Target, putative pre-16S rRNA nuclease: MTGRILGLDPGERRIGVALSDPLGIIAQPHSVIDLRSQNLVEELKRIIAEEGVITIVIGLPVSLDGAERAAAARAREFAATVAQATGLQPVFADERFTTSVAEAALIEGNVSRANRRTTRDKVAAAVMLQGHLDSCRYQQETPDDVS

Starting minibinder: RKDLDIKAFLKKINGYYYLTFLYFDKNDELYALIPRLKPDMSEKEIIKEAEYYLDAFIKYIEEELKKNQ

This is the structural model for those sequences.
């Protein structure tokens, strides 16, 4: 069994969740964790066990102004919580503009407005995770022999 | 592609090209693939990347649909 990569896009009330395919080529929207009604740690452990997650990627807004620095601090604190709960040390990925990209895609795809908020959250997580996978693929496409 | 009604778009956002594939299954569940293409790709390179990701997306959807038999 190959391991999947789990993408988490933390928001104030909800966490967007995405999962890679087993080969790590594509990222798909998976779910949204509602922090007001669900236990974050229990949900993460369940998803990790059920899907065979070996790596966690968390979105991090970097190189931003003061208000966005607070968001980065929250993302780092969230990652510490995840690491303690799961035993997996998260990797950070650039999450700048992932929400804008997700929103644009859903609007252009004519997704109903009634479902757009929760769909957008998990799609934004998928955009973030896909960017991570693409970066890894670029390294693999130009591999050098280990000397 | 004829078997799946996949919508595909190419859009430039914040200096990056994003290739979007969307598919809704019979239960209105959304499958979405939105890779970010490398900067400075030629048109031929973009088309080749689109074919690569589309093939992967179709394969993934077909496997997921099999699971729901």
């Amino acid at each position: 069994m190959t391991g999947r990569i789990l993408g988490l896009d933390p928001g104030e009330r909800r966490i967007g969740v995405a999962l890679s395919d087993p080969l790590g080529i594509i990222a798909q929207p998976h779910s949204v964790i509602d922090l007001r009604s669900q236990n974050l740690v229990e949900e993460l452990k369940r998803i990790i066990a059920e899907e065979g997650v070996i790596t966690i990627v968390i979105g991090l807004p970097v190189s931003l102004d003061g208000a966005e620095r607070a968001a980065a601090a929250r993302a780092r604190e969230f990652a510490a919580t995840v690491a303690q709960a799961t035993g997996l040390q998260p990797v950070f990925a650039d999450e700048r503009f992932t929400t804008s990209v997700a929103e644009a895609a859903l609007i252009e795809g004519n997704v109903s407005r009634a479902n757009r908020r929760t769909t957008r959250d998990k799609v934004a997580a998928a955009v973030m995770l896909q960017g991570h996978l693409d970066s890894c693929r670029y390294q693999q496409e130009t591999p050098d022999d280990v000397s | 592609r004829k078997d799946l009604d996949i919508k595909a778009f190419l859009k430039k956002i914040n200096g990056y090209y994003y290739l979007t594939f969307l598919y809704f299954d019979k239960n209105d569940e959304l499958y979405a693939l939105i890779p970010r293409l490398k900067p400075d790709m030629s048109e031929k390179e973009i088309i080749k990347e689109a074919e690569y990701y589309l093939d992967a997306f179709i394969k993934y959807i077909e496997e997921e649909l099999k699971k729901n038999q």

All structures and binding changes described here were predicted by computation, not observed in experiments.

## Round 1

Asn14Tyr/Leu30Tyr/Phe57Thr/Lys67Gly ranked lower than the starting design, which remained the parent sequence. On the binder's third strand, Tyr30 packed against target Leu106, Val111 and Thr119, where leucine had made only glancing contact. Loop residue 14 still met target Phe97. Thr57 and Gly67 offered the target little, and both are poor helix formers, which may have outweighed the added packing.

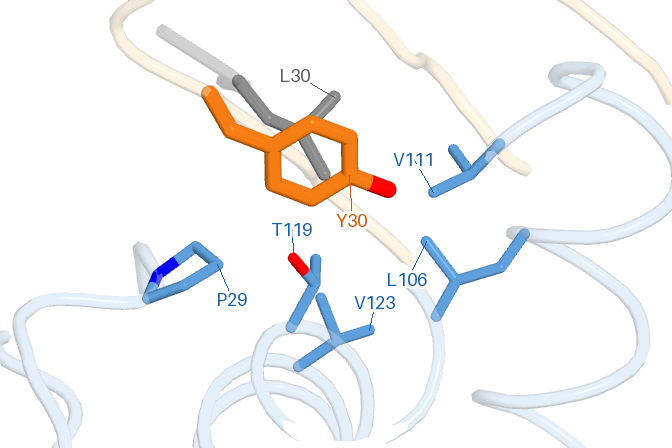
Leu30Tyr, with the old side chain in gray, the new one in orange and target residues including Leu106, Val111 and Thr119 in blue. Here and below, any dashes link polar atoms that lie close in one sampled model; some don't hold up in repeat predictions, and the text doesn't count them.

## Round 2

Phe9Asp/Tyr52Phe ranked about level with the parent sequence and was not kept. On the first strand, Asp9 traded packing against target Glu108 and Gly109 for a negative charge beside Glu108. In the helix, Phe52 held target Ile25 but lost Arg137. The contacts did not explain why these losses were tolerated.

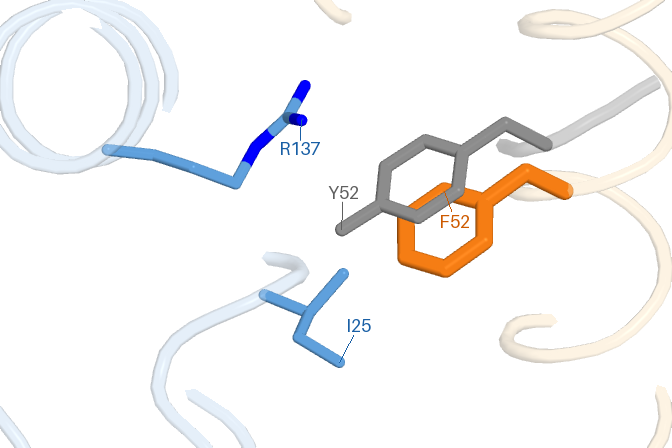
Tyr52Phe beside target Ile25 and Arg137.

## Round 3

Asp28Gly/Tyr52Phe left predicted binding essentially unchanged, so the parent sequence stayed. Binder position 28 had no lasting target contact in either form. Phe52 this time lay against both target Ile25 and Arg137, suggesting that the ring sufficed without its hydroxyl.

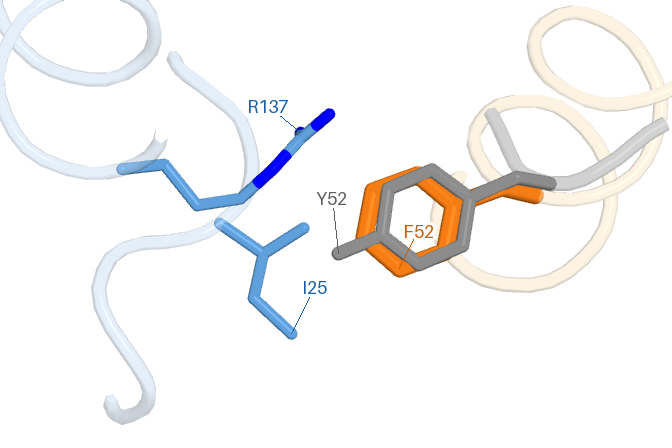
Tyr52Phe with target Ile25 and Arg137.

## Round 4

Phe24Ser/Lys38His/Tyr52Phe/Tyr53Phe roughly matched the parent sequence in silico and was set aside. Ser24 lost the second strand's contact with target Val111, while His38 still met target Tyr138 and Phe52 kept only Ile25. Phe53 gave up hydrogen bonds to target Asp134 and Arg137 but packed against Ile26 and Arg137, which may have compensated.

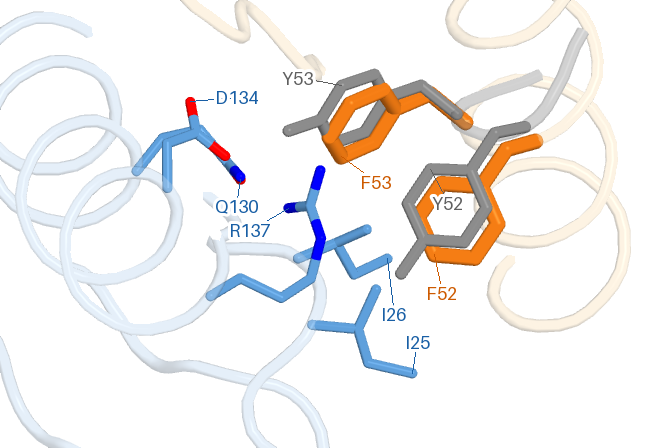
Tyr53Phe and Tyr52Phe near target Ile25, Ile26, Asp134 and Arg137.

## Round 5

Leu10Val/Pro35Thr/Arg36Gln/Lys67Arg was predicted to stabilize the complex and became the parent sequence. On the third strand, Thr35 preserved the packing against target Gln130 and, unlike proline, could donate a hydrogen bond to Asp134. Gln36 lost the backbone hydrogen bond to that same aspartate. Near the helix end, Arg67 formed a salt bridge with target Glu51, though it remained close to the target's positive Arg4. Val10 made no steady contact. The new polar interactions plausibly helped, but no mutation was tested alone.

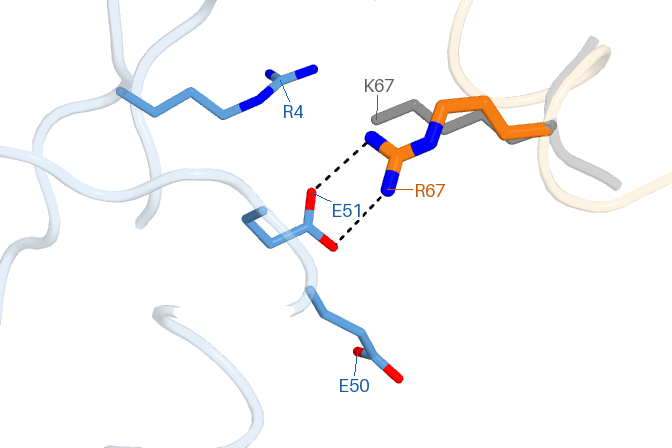
Lys67Arg near target Arg4, Glu50 and Glu51, with the old binder laid onto the new pose.

## Round 6

Phe9Leu/Arg67Lys underperformed in silico and was dropped. Phe9 had covered target Ala105, Glu108 and Gly109, whereas the smaller leucine reached only Glu108. Lys67 retained the salt bridge with target Glu51, but binder Asn14 lost its hydrogen bond to target Ser100. Reduced packing along the first strand was one possible cause.

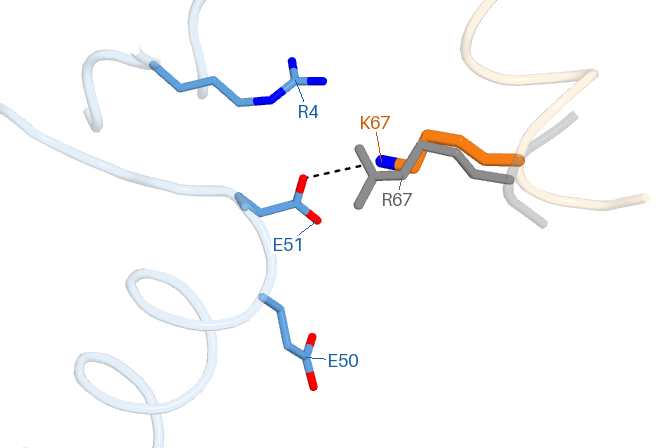
Arg67Lys near target Arg4, Glu50 and Glu51.

## Round 7

Asn14Asp/Leu22Tyr/Leu33Met/Arg67Gln ranked lower, leaving the parent sequence in place. The first three positions kept their target partners: Ser100 for Asp14, Gly109 for Tyr22, and Ile26 and Gln130 for Met33. Neutral Gln67 lost the salt bridge to target Glu51, which may have contributed, along with lost packing by binder Lys11 and Leu30.

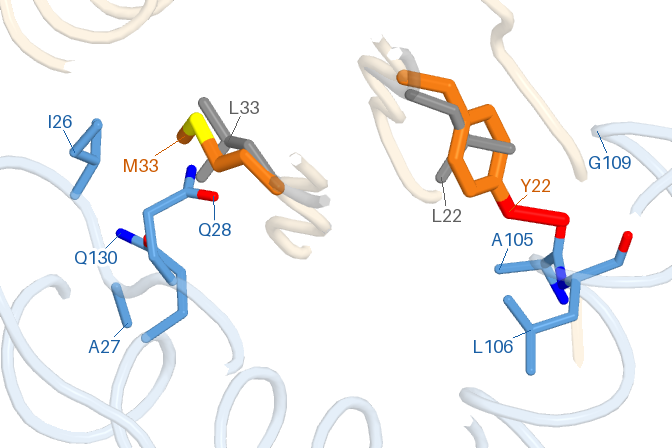
Leu33Met and Leu22Tyr with target residues including Ile26, Gly109 and Gln130.

## Round 8

Ile13Val/Asp28Gly made no clear difference to the ranking and was not adopted. On the first strand, Val13 kept target Val101 and exchanged Ala104 for Ser100, so a shorter branched side chain seemed adequate. Gly28 gave up only a faint contact with target Asn115.

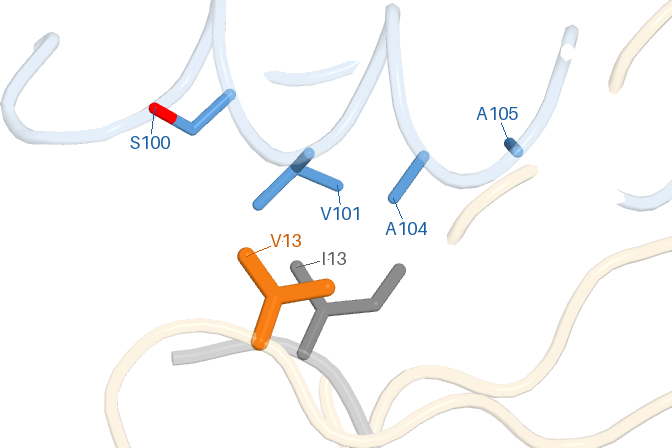
Ile13Val against target Ser100, Val101, Ala104 and Ala105.

## Round 9

Ala32Asn/Gln36Arg/Tyr53Asp/Tyr60Leu was predicted to destabilize the complex and was discarded. Asp53 lost tyrosine's packing against target Ile25 and its hydrogen bonds to Asp134 and Arg137, while Leu60 no longer reached target Asp21. Arg36 brought a positive charge near target Arg96, and Asn32 preserved the backbone hydrogen bond to target Gln28. Removing two aromatic rings from the helix probably hurt, though the effects could not be separated.

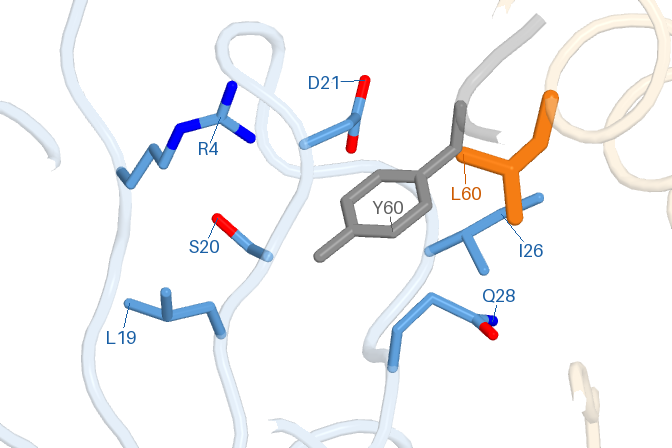
Tyr60Leu near target Asp21, Ile26 and Gln28.

## Round 10

Asp28Gly/Ile47Glu outperformed the parent sequence in silico and replaced it. Neither Gly28 nor the helix residue Glu47 made steady contact with the target, so the contacts did not account for the gain. Asp28Gly had appeared in two neutral rounds, which pointed tentatively to Glu47 or to the pairing.

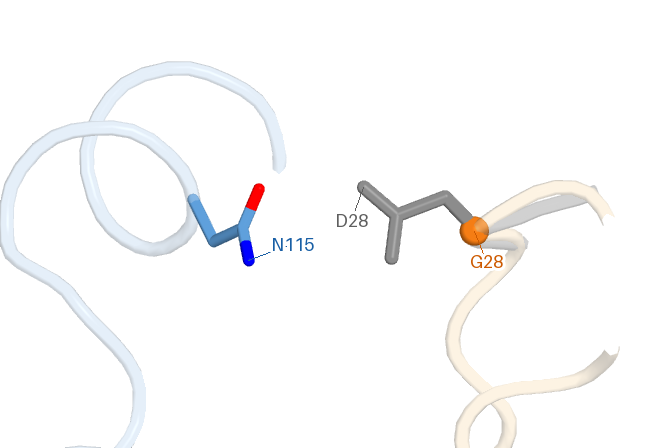
Asp28Gly near target Asn115.

## Round 11

Phe24Asn/Leu30Ile/Tyr60Arg/Arg67Lys ranked lower and was not carried forward. Tyr60 had rested on target Asp21, Ile26 and Gln28; arginine kept only Ile26 and approached target Arg4, where repulsion was likely. Asn24 lost target Val111 and Asn115, and Lys67 lost the bridge to Glu51. Ile30 picked up target Val111, apparently too little to compensate.

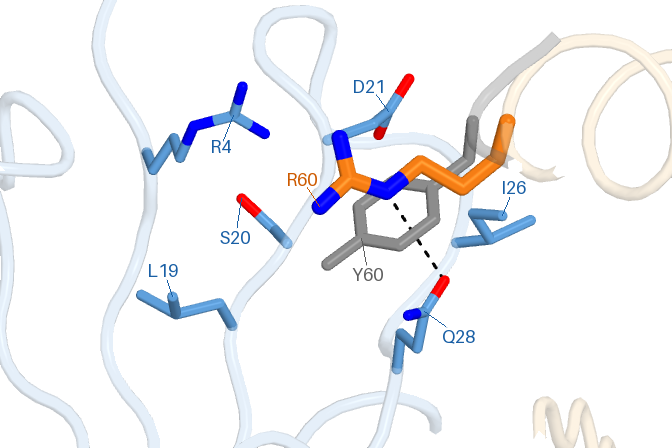
Tyr60Arg near target Arg4, Asp21, Ile26 and Gln28.

## Round 12

Thr35Asn/Phe57Arg underperformed by a wide margin in silico and was rejected. The binder could not be placed reliably, so its new contacts were unknown. In the parent sequence, Thr35 had hydrogen-bonded to target Asp134, and Phe57 had lain against target Ile26 and Gln28. A charge in that largely nonpolar contact may have been costly, although Asn35 could also have contributed.

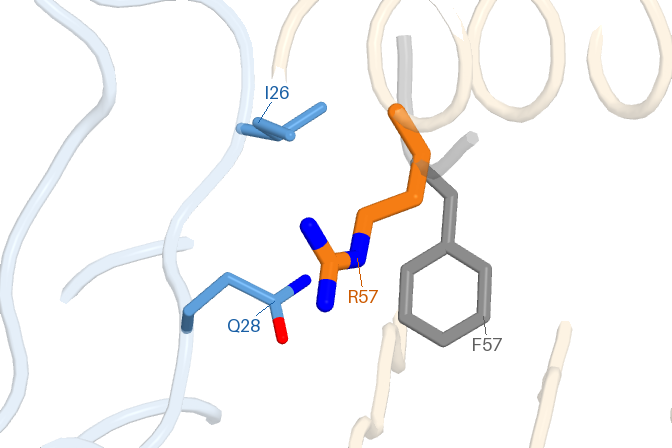
Phe57Arg with target Ile26 and Gln28.

## Round 13

With Leu22Ile/Ala32Met/Leu33Asp/Arg67Asn, the complex was predicted to be less stable, and the parent sequence stood. Met32 added packing against target Ala105, Leu106 and Val123. However, Asp33 set a carboxylate against the target's hydrophobic Ile26 and lost Gln130, while binder Thr35 lost both its partners. Ile22 only grazed the target, and Asn67 made no salt bridge. These losses presumably outweighed the gain.

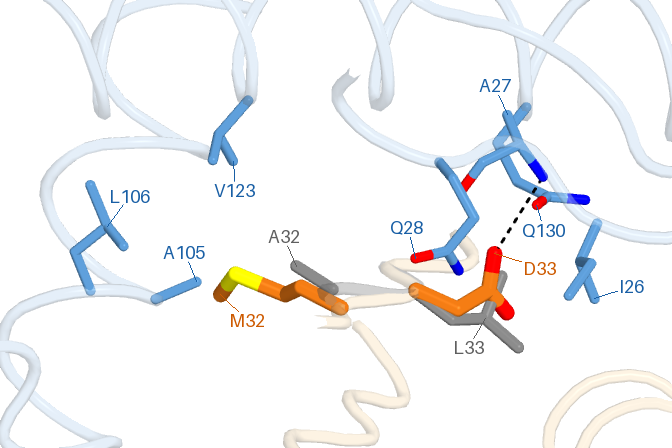
Ala32Met and Leu33Asp among target residues including Ile26, Leu106, Val123 and Gln130.

## Round 14

Leu22Phe/Tyr31Asn/Thr35Lys/Ala56Met ranked below the parent sequence and was dropped. Phe22 and Met56 broadened their packing, and Asn31, like tyrosine, only brushed target Gln28. Lys35 formed a salt bridge with target Asp134 and a hydrogen bond with Tyr138, but sat near the positive Arg137. Binder Tyr52 and Tyr53 both lost contacts, suggesting that the larger side chains disturbed the fit of the helix.

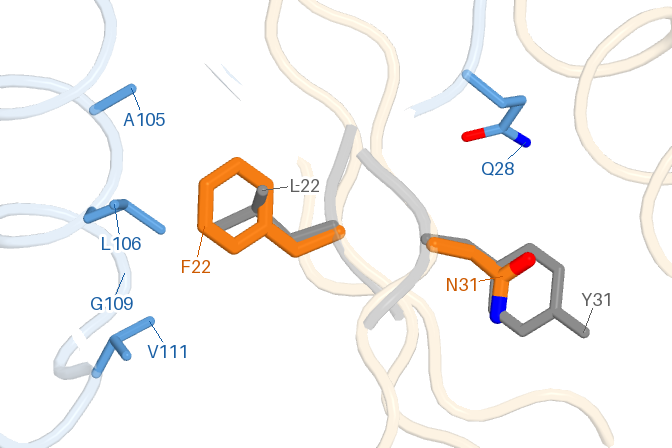
Leu22Phe and Tyr31Asn with target Gln28, Ala105, Leu106, Gly109 and Val111.

## Round 15

Arg1Ser/Thr20Val ranked far higher and became the parent sequence. On the second strand, Thr20 had scarcely reached target Ala105, whereas Val20 packed against it. Valine has nearly the shape of threonine, with a methyl in place of the hydroxyl, which suits a nonpolar alanine neighbor. This was the likelier source of the gain, since binder position 1 had no steady contact before or after, but removing its charge may also have mattered.

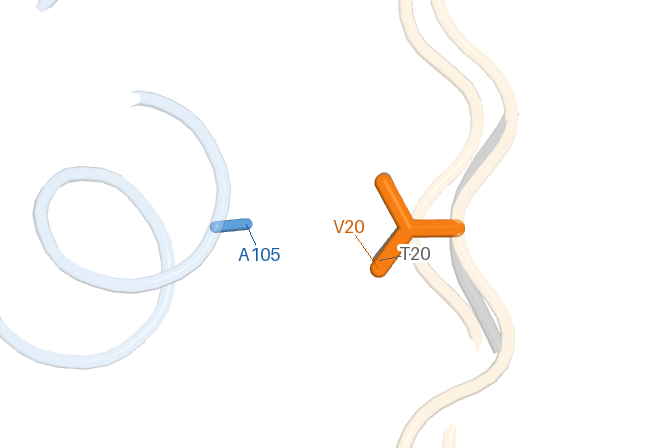
Thr20Val beside target Ala105.

## Round 16

Tyr53Trp/Arg67Glu was predicted to destabilize the complex and was not kept. The bulkier Trp53 held target Ile25 but lost Ile26 and the hydrogen bonds to Asp134 and Arg137. Glu67 paired with target Arg4 instead of Glu51, and binder Glu29 lost a salt bridge with target Lys122. The new charge pair apparently did not offset the losses.

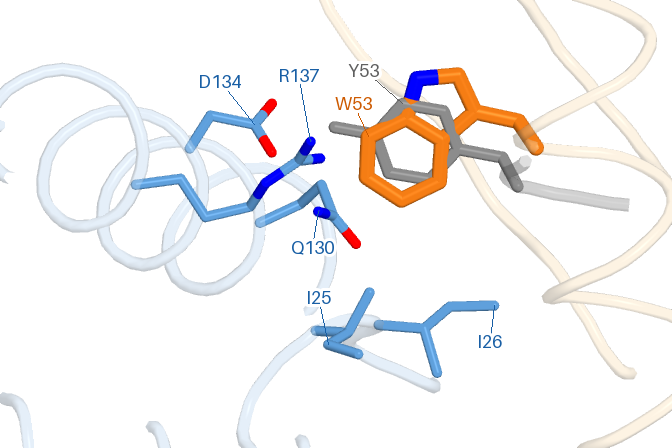
Tyr53Trp near target Ile25, Ile26, Asp134 and Arg137.

## The resulting design

The best design came from round 15 and ranked far above the start. It carried Arg1Ser/Leu10Val/Thr20Val/Asp28Gly/Pro35Thr/Arg36Gln/Ile47Glu/Lys67Arg.

Final sequence: SKDLDIKAFVKKINGYYYLVFLYFDKNGELYALITQLKPDMSEKEIEKEAEYYLDAFIKYIEEELKRNQ

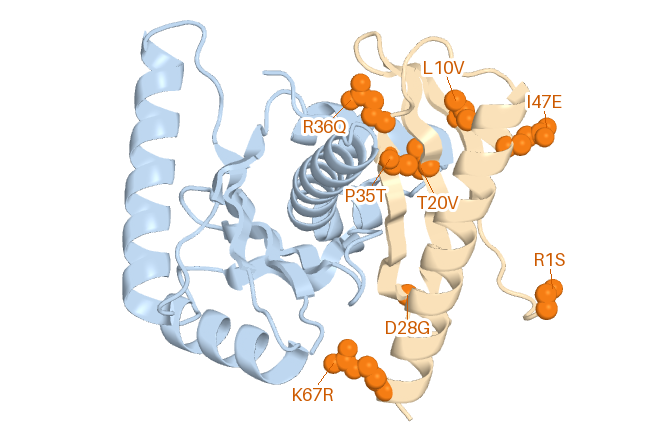
The final complex, with the target in pale blue, the binder in pale orange and side chains that differ from the start as orange spheres.

## What the predictions favored

Along the target stretch from Val101 to Gly109, the predictions favored nonpolar side chains on the binder's strands: aromatic Phe9, isoleucine or valine at 13, and Val20 against target Ala105. Binder Lys11 complemented target Glu108. On the third strand, they favored a backbone hydrogen bond from position 32 to target Gln28, hydrophobic Leu33 and Ile34, and a small hydrogen-bond donor, Thr35, facing target Asp134.

On the binder's helix, the preferred designs had aromatic rings at 52, 53, 57 and 60, covering target Ile25, Ile26 and Gln28. Phenylalanine was tolerated in place of tyrosine at 52 and 53. Binder Glu49 and Arg67 supplied salt bridges to target Arg137 and Glu51, respectively.

The changes to avoid, inferred from combined mutations, were charges at binder positions 33, 53, 57 and 60, tryptophan at 53, and replacement of Thr35 or Arg67. Extra packing from larger side chains did not improve predicted binding when established contacts were lost along with it.